Engineer: The target is a YCII-related domain-containing protein from Helicobacter, possibly just one domain of it: MANLFIIEVNYTASLEVIDSIVGEHRAYLAKGYEQGFLLASGPRNPKTGGIIIGRFPSLESVQEFTKNDPYNLKNAATYNIIEFSPVLHNEAINGFCGK

The starting nanobody is: QVQLQESGGGLEQPGGSLRLSCATSGVDISFHIMGWYRQAPGKQRELVATFNAIGITKYADFVEGRFTISRDNAKNTVYLQMNGLRPEDTAVYYCHAKLFDFSTPKDEHYWGQGTQVTVSS

Co-folded model of the target and the binder:
């Protein structure tokens, strides 16, 4: 069973700067959705950052993925990575849990 | 050292069936897009079917429900079940892997050597 990762994106720049980058950020994430390793992503409420949820081969691969995020490349965010084992999950996401 | 090895091709009659296999090594297929392409003499290579990391499949229109792509993650193997074969399905069938490179966010493409499928006219 593959582990899931929660990536907490914490903005370190103003929302104006974030808004100027968000298009590139979403284009970057679109590759992960196409490939099938991203489950969901979006801004937090309150909008102090965002969340990205996905399935990755290793912690190292998550770290490389965040390193290349346009927010990170432009020094606009920092990241906290949480790995967990989805021992219980909805069948709708079986593909993310090794089913 | 990603390697893709197709097998299961051969000669079949119209309406017959074949099951193609793609044994994969050097990569875990459960994290990548896997697919089948085909190339008939004098034609361009064309998509037959794909299977993304979470099991979403896509098929070319000419498949018309006759082929099914599947995988066995434990064996790191992708399959193409081909039913209702027609003479126009005659081609070399190639296994394809599309890997996302996390370090340079570019797609990497790998191909097998191909397996011949011949459907008599």
């Amino acid at each position: 069973m593959a582990n899931l990762f929660i990536i907490e994106v914490n903005y370190t720049a103003s929302l104006e700067v974030i808004d100027s980058i968000v298009g590139e950020h979403r284009a970057y994430l679109a590759k992960g959705y196409e490939q099938g390793f991203l489950l969901a992503s979006g801004p937090r409420n309150p909008k102090t950052g965002g969340i990205i949820i996905g399935r990755f081969p290793s912690l190292e691969s998550v770290q490389e993925f965040t390193k290349n995020d346009p927010y990170n490349l432009k020094n606009a965010a920092t990241y906290n990575i949480i790995e967990f084992s989805p021992v219980l999950h909805n069948e709708a996401i079986n593909g993310f849990c090794g089913k | 050292q990603v390697q893709l090895q197709e097998s299961g091709g051969g000669l079949e009659q119209p309406g017959g069936s074949l099951r193609l296999s793609c044994a994969t090594s050097g990569v875990d297929i459960s994290f990548h897009i896997m697919g089948w392409y085909r190339q008939a003499p004098g034609k361009q290579r064309e998509l037959v079917a794909t299977f993304n990391a979470i099991g979403i499949t896509k098929y070319a229109d000419f498949v018309e429900g006759r082929f099914t792509i599947s995988r066995d993650n434990a064996k790191n193997t992708v399959y193409l079940q081909m039913n209702g074969l027609r003479p126009e399905d005659t081609a070399v069938y190639y296994c394809h892997a599309k890997l996302f490179d996390f370090s340079t966010p570019k797609d990497e493409h790998y191909w097998g050597q191909g397996t011949q499928v011949t459907v008599s006219s």

Analyst: All structures and binding effects here are computational predictions, not measurements.

Engineer: Numbering each chain sequentially, what do A53D and S103D do to the nanobody?

Analyst: They are predicted to diminish binding. Binder Ala53 forms a backbone hydrogen bond with target Gln35, and binder Ser103 one with target Asn68. The mutant has no reliable pose, so any penalty from the added negative charges is conjecture. The start remains the running best.

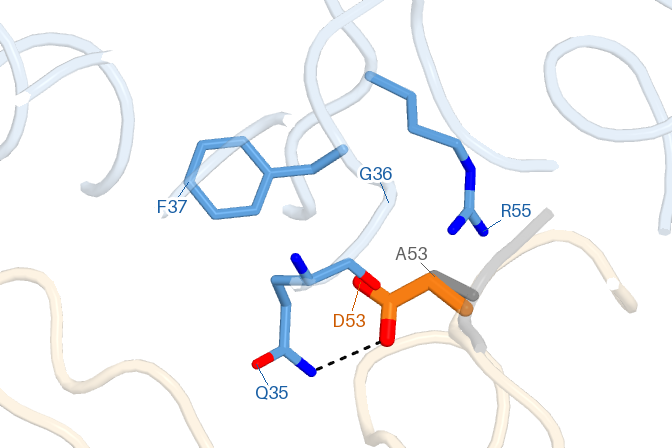
A53D near target Gln35, Gly36, Phe37 and Arg55, with the old side chain gray, the new orange and the target blue. Only one of the repeated predictions is pictured each time, with dashes for its possible hydrogen bonds; the text goes by what most predictions agree on, which may be fewer bonds.

Engineer: What about F31S with I56V?

Analyst: Predicted affinity barely changes, so neither is kept. In CDR1, Phe31 rests against target Arg55, Phe56 and Pro57, whereas serine only grazes target Gln35. Binder position 56 makes no lasting contact either way. A new hydrogen bond from binder Asn52 to the target's Glu34 backbone may compensate.

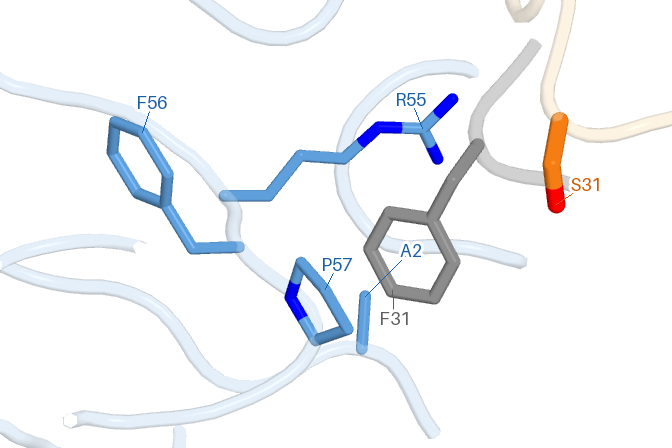
F31S with target Arg55, Phe56 and Pro57.

Engineer: And S30E with I54Y?

Analyst: Predicted affinity falls, and both are dropped. Binder Ser30 has a backbone hydrogen bond to target Arg55, while Ile54 in CDR2 nestles against target Gly36, Gly95 and Phe96. Tyrosine may be too bulky there, but the mutant's pose is too uncertain to tell.

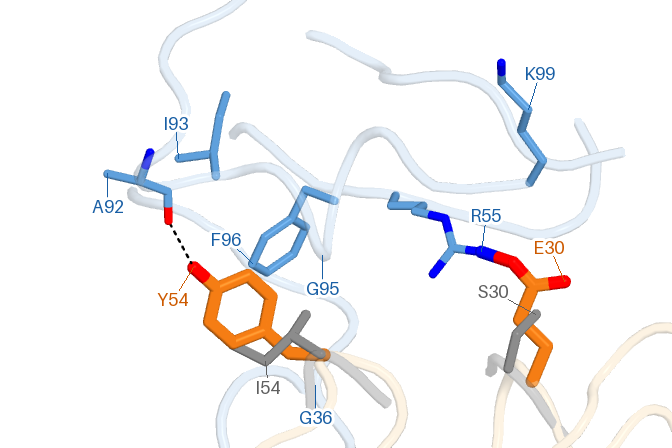
I54Y and S30E with target Gly36, Arg55, Gly95 and Phe96.

Engineer: How do F31E and F102Y fare?

Analyst: The pair is predicted to be harmful and is discarded. In CDR3, Tyr102 preserves phenylalanine's contacts, including target Phe37, Phe56 and Phe65. Binder Glu31, however, leaves the target's Arg55 to Pro57 patch, and binder Asp107 approaches the like-charged target Glu34. Both changes could contribute.

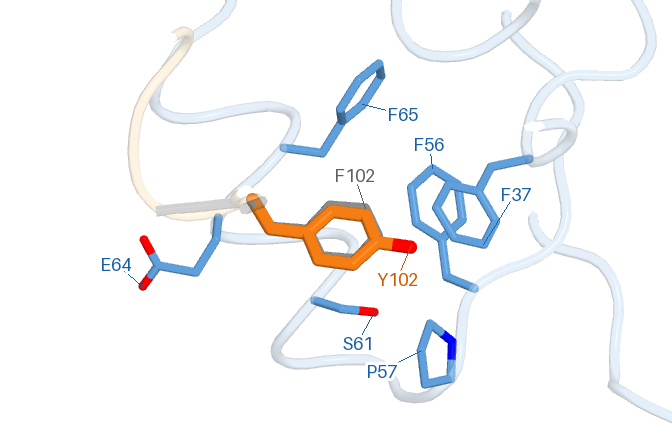
F102Y with target Phe37, Phe56, Pro57 and Phe65.

Engineer: What happens with F31G and S103Q?

Analyst: Predicted affinity falls sharply, so the start stays. No dependable pose emerges. Glycine removes the binder ring that lies on target Arg55, Phe56 and Pro57, but serine is tolerated there, so added loop flexibility or the glutamine may also matter.

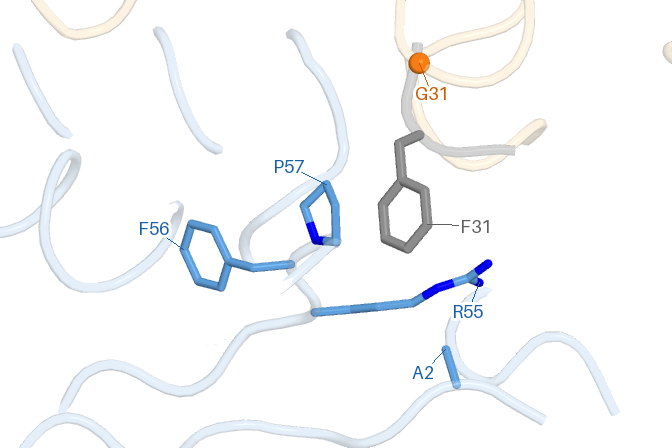
F31G with target Arg55, Phe56 and Pro57.

Engineer: And L99R with T104S?

Analyst: They are predicted to be harmless but no help, and are not kept. Binder residue 99 only brushes target Gln35 in either form, and residue 104 loses a faint touch on target Asn68. Both seem peripheral in this design.

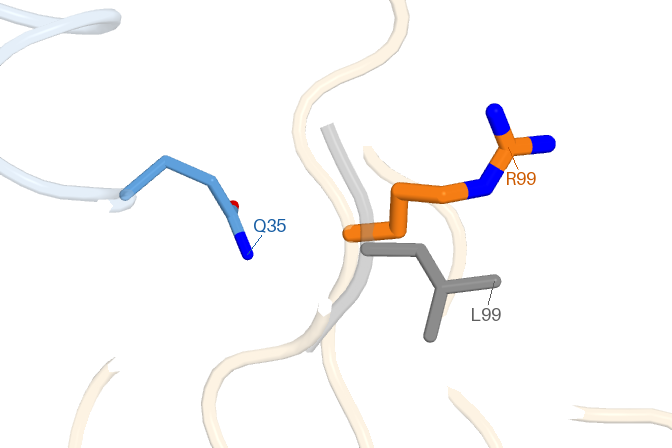
L99R beside target Gln35.

Engineer: What do H32Y and A53S do?

Analyst: This mutant is predicted to boost binding and becomes the running best. Binder Ser53 retains alanine's backbone bond and adds hydrogen bonds to target Arg55 and the backbone of target Gln35 and Gly36. A small hydroxyl plausibly suits these polar groups. Binder Tyr32, like histidine, hardly reaches Gln35, though its share cannot be separated.

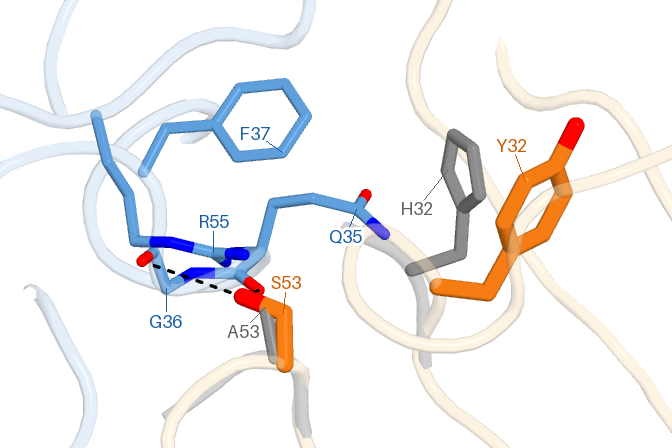
A53S and H32Y with target Gln35, Gly36, Phe37 and Arg55.

Engineer: How about F31W with P105G?

Analyst: Predicted affinity rises, making this the running best. Binder Trp31 keeps phenylalanine's backbone bond to target Gln35 and its packing against target Phe37, Arg55, Phe56 and Pro57. The broader ring may cover that patch better. Binder position 105 has no stable contact before or after, and the credit could belong to either substitution.

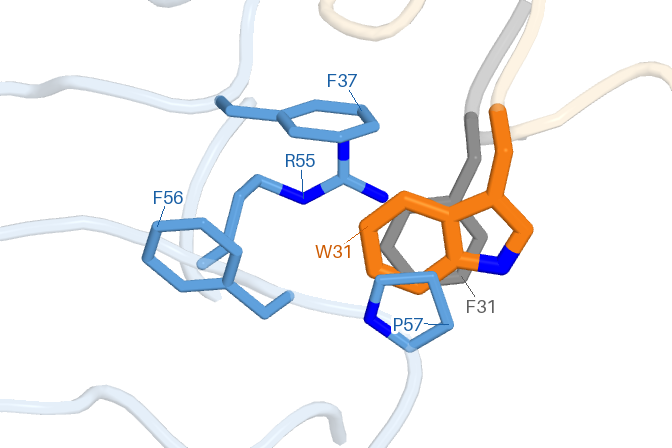
F31W with target Phe37, Arg55, Phe56 and Pro57.

Engineer: And E108L with H109E?

Analyst: They are predicted to be helpful, and both join the running best. Neither CDR3 position holds a contact, old or new, so direct interactions do not explain it. Binder Leu99 now meets target Phe37, hinting at a shift in the loop.

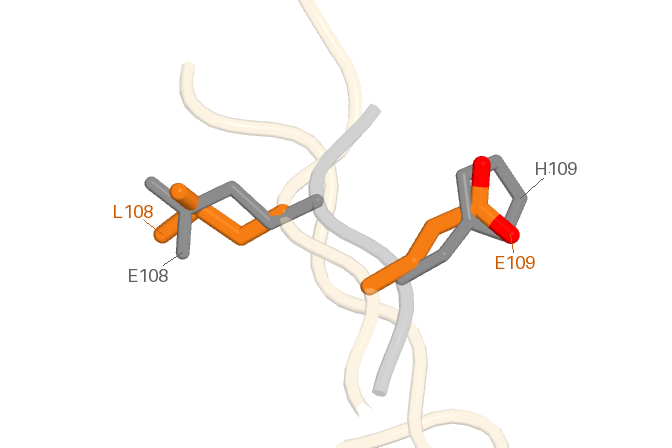
E108L and H109E, with no target residue near enough to draw.

Engineer: What comes of S53Q and F100L?

Analyst: Predicted affinity falls, so both are set aside. Binder Gln53 packs against the target but lacks serine's hydrogen bonds to target Gly36 and Arg55. Binder Leu100 keeps phenylalanine's contacts with target Lys31 and Gln35, while binder Phe102 slips off target Tyr28 and Lys31. Either substitution could be responsible.

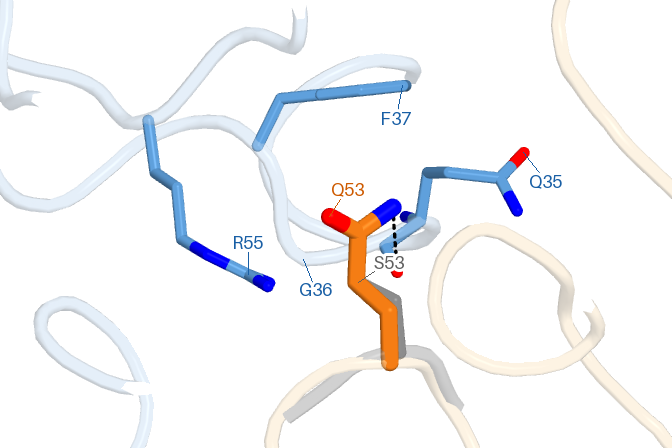
S53Q with target Gln35, Gly36, Phe37 and Arg55.

Engineer: What about F100A with F102A?

Analyst: These are predicted to diminish binding greatly and are not adopted. Binder residue 100 keeps its backbone bond to target Gln35 but loses target Lys31. Binder residue 102 gives up target Tyr28, Lys31, Gly32 and Phe37, retaining only Phe65. Methyl groups presumably cannot cover this largely hydrophobic surface.

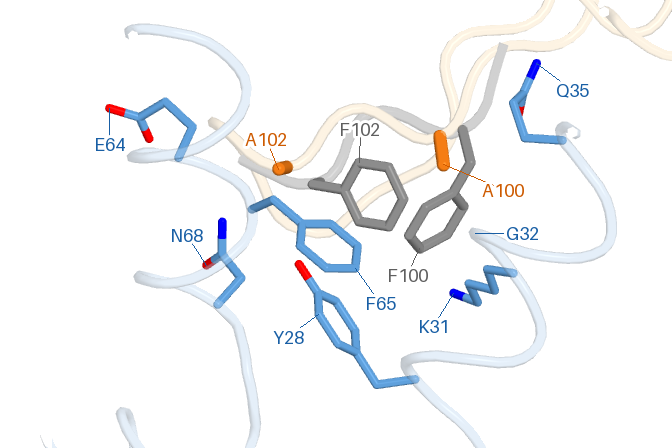
F100A and F102A with target Tyr28, Lys31, Gly32, Gln35 and Phe65.

Engineer: And I54L with F100I?

Analyst: The mutant is predicted to be harmful, leaving the running best unchanged. Binder Leu54 still touches target Gly36, Gly95 and Phe96 but loses Arg55. Binder Ile100 holds target Lys31 and Gln35, yet binder Phe102 parts from target Lys31 and Gly32. All these side chains are hydrophobic, so shape seems to matter too.

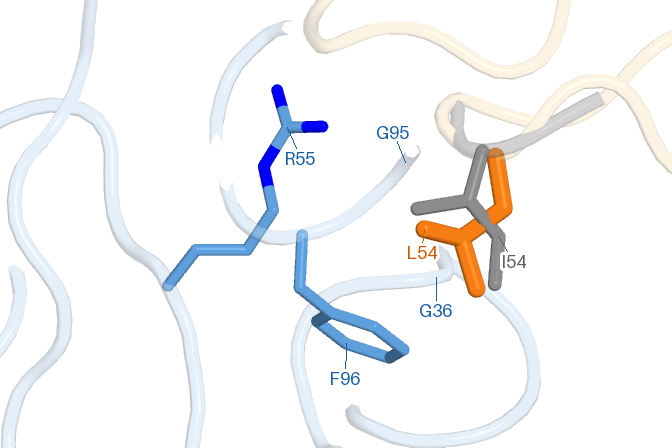
I54L with target Gly36, Arg55, Gly95 and Phe96.

Engineer: How do S53A and L99R fare?

Analyst: Predicted affinity falls steeply, and neither is kept. Binder Ala53 loses the hydroxyl's hydrogen bonds, though its backbone bonds to target Gln35 and Arg55. Binder Arg99 packs against target Gln35 and Phe37 as leucine does, but binder Lys98 loses its salt bridge to target Glu34. Arginine's earlier tolerance points toward the missing hydroxyl, although that comes from a different background.

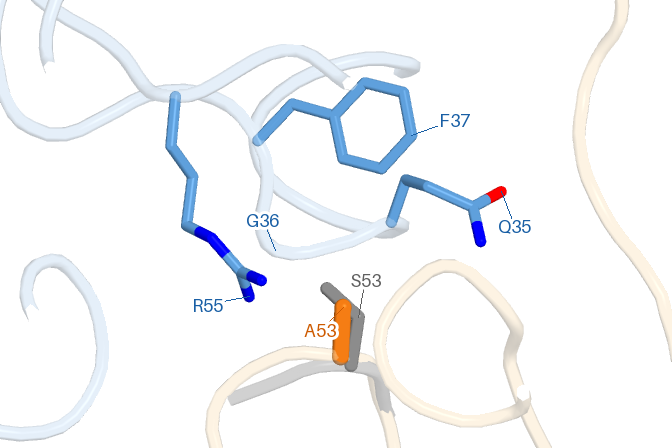
S53A with target Gln35, Gly36, Phe37 and Arg55.

Engineer: What do W31L and I33Q do?

Analyst: They are predicted to be very harmful and are discarded. Of tryptophan's target contacts, binder Leu31 keeps only Pro57. Binder Ile33 lies against target Glu34 and Gln35, which glutamine barely reaches. Binder Ser53 also loses its bond to target Arg55, suggesting that CDR1 helps position CDR2.

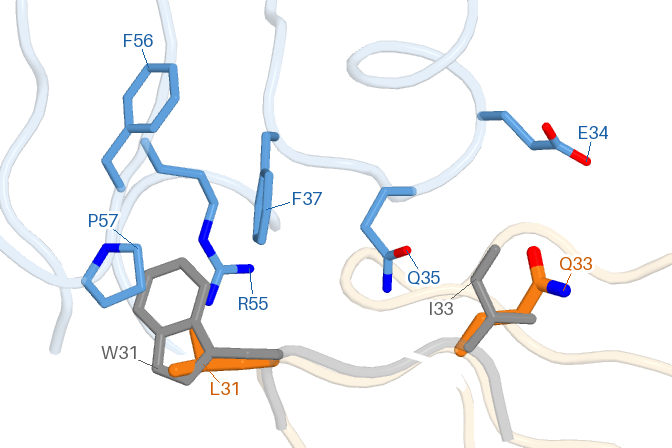
W31L and I33Q with target Glu34, Gln35, Phe37, Arg55, Phe56 and Pro57.

Engineer: And S53N with F102W?

Analyst: Predicted affinity holds about level, so the running best stands. Binder Asn53 trades serine's bonds to target Gly36 and Arg55 for closer engagement of Gln35. Binder Trp102 retains phenylalanine's packing and adds target Glu64 and a backbone bond to target Asn68. Both may be tolerated, or their effects may cancel.

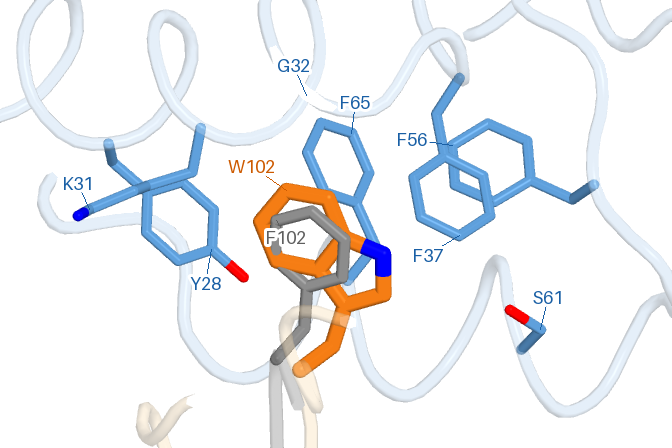
F102W with target Tyr28, Lys31, Gly32, Phe37 and Phe65.

Engineer: What about Y32Q with I33Q?

Analyst: The pair is predicted to diminish binding and is dropped. Binder residue 32 still only skims target Gln35. Binder Gln33 exchanges isoleucine's packing for a backbone bond to Gln35, and binder Trp31 loses its hold on target Gln35 and Phe37. Both mutants containing I33Q fare worse, suggesting a preference for isoleucine, though neither isolates it.

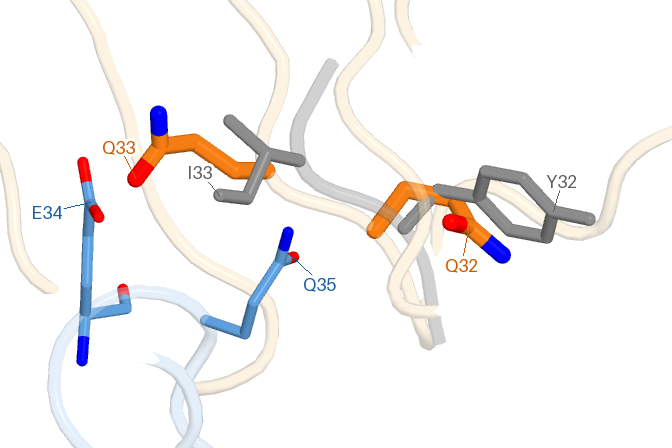
Y32Q and I33Q with target Glu34 and Gln35.

Engineer: Which design is best overall?

Analyst: The one carrying F31W, H32Y, A53S, P105G, E108L and H109E. Its modelled interface is confident, and its predicted affinity is far above the start's: QVQLQESGGGLEQPGGSLRLSCATSGVDISWYIMGWYRQAPGKQRELVATFNSIGITKYADFVEGRFTISRDNAKNTVYLQMNGLRPEDTAVYYCHAKLFDFSTGKDLEYWGQGTQVTVSS

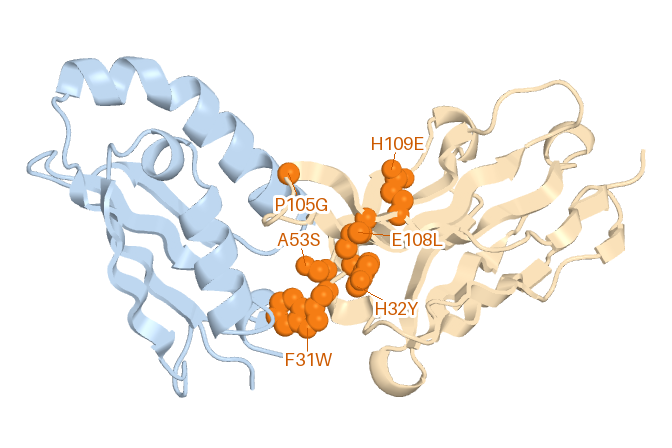
The final complex, with the target pale blue, the binder pale orange and the changed side chains as orange spheres.

Engineer: What does this target want from a binder?

Analyst: The predictions favor hydrogen bonds around target Glu34, Gln35 and Gly36, flanked by hydrophobic packing. In the binder, that means a small polar residue at 53, preferably serine, with Asn52 bonding to the target backbone and Lys98 pairing with Glu34.

They also favor tryptophan at binder 31 against target Phe37 and Arg55 to Pro57, phenylalanine at 100 against target Lys31, and a large aromatic at 102 against target Tyr28, Phe37 and Phe65. Isoleucine appears to suit binder 33, beside target Glu34 and Gln35, and binder 54, beside target Gly95 and Phe96.

They disfavor stripping the rings from binder 100 and 102, shrinking Trp31, making 33 polar, returning 53 to alanine, and placing acids at 30, 31, 53 or 103. Because every mutant pairs substitutions, each single-position preference remains an inference.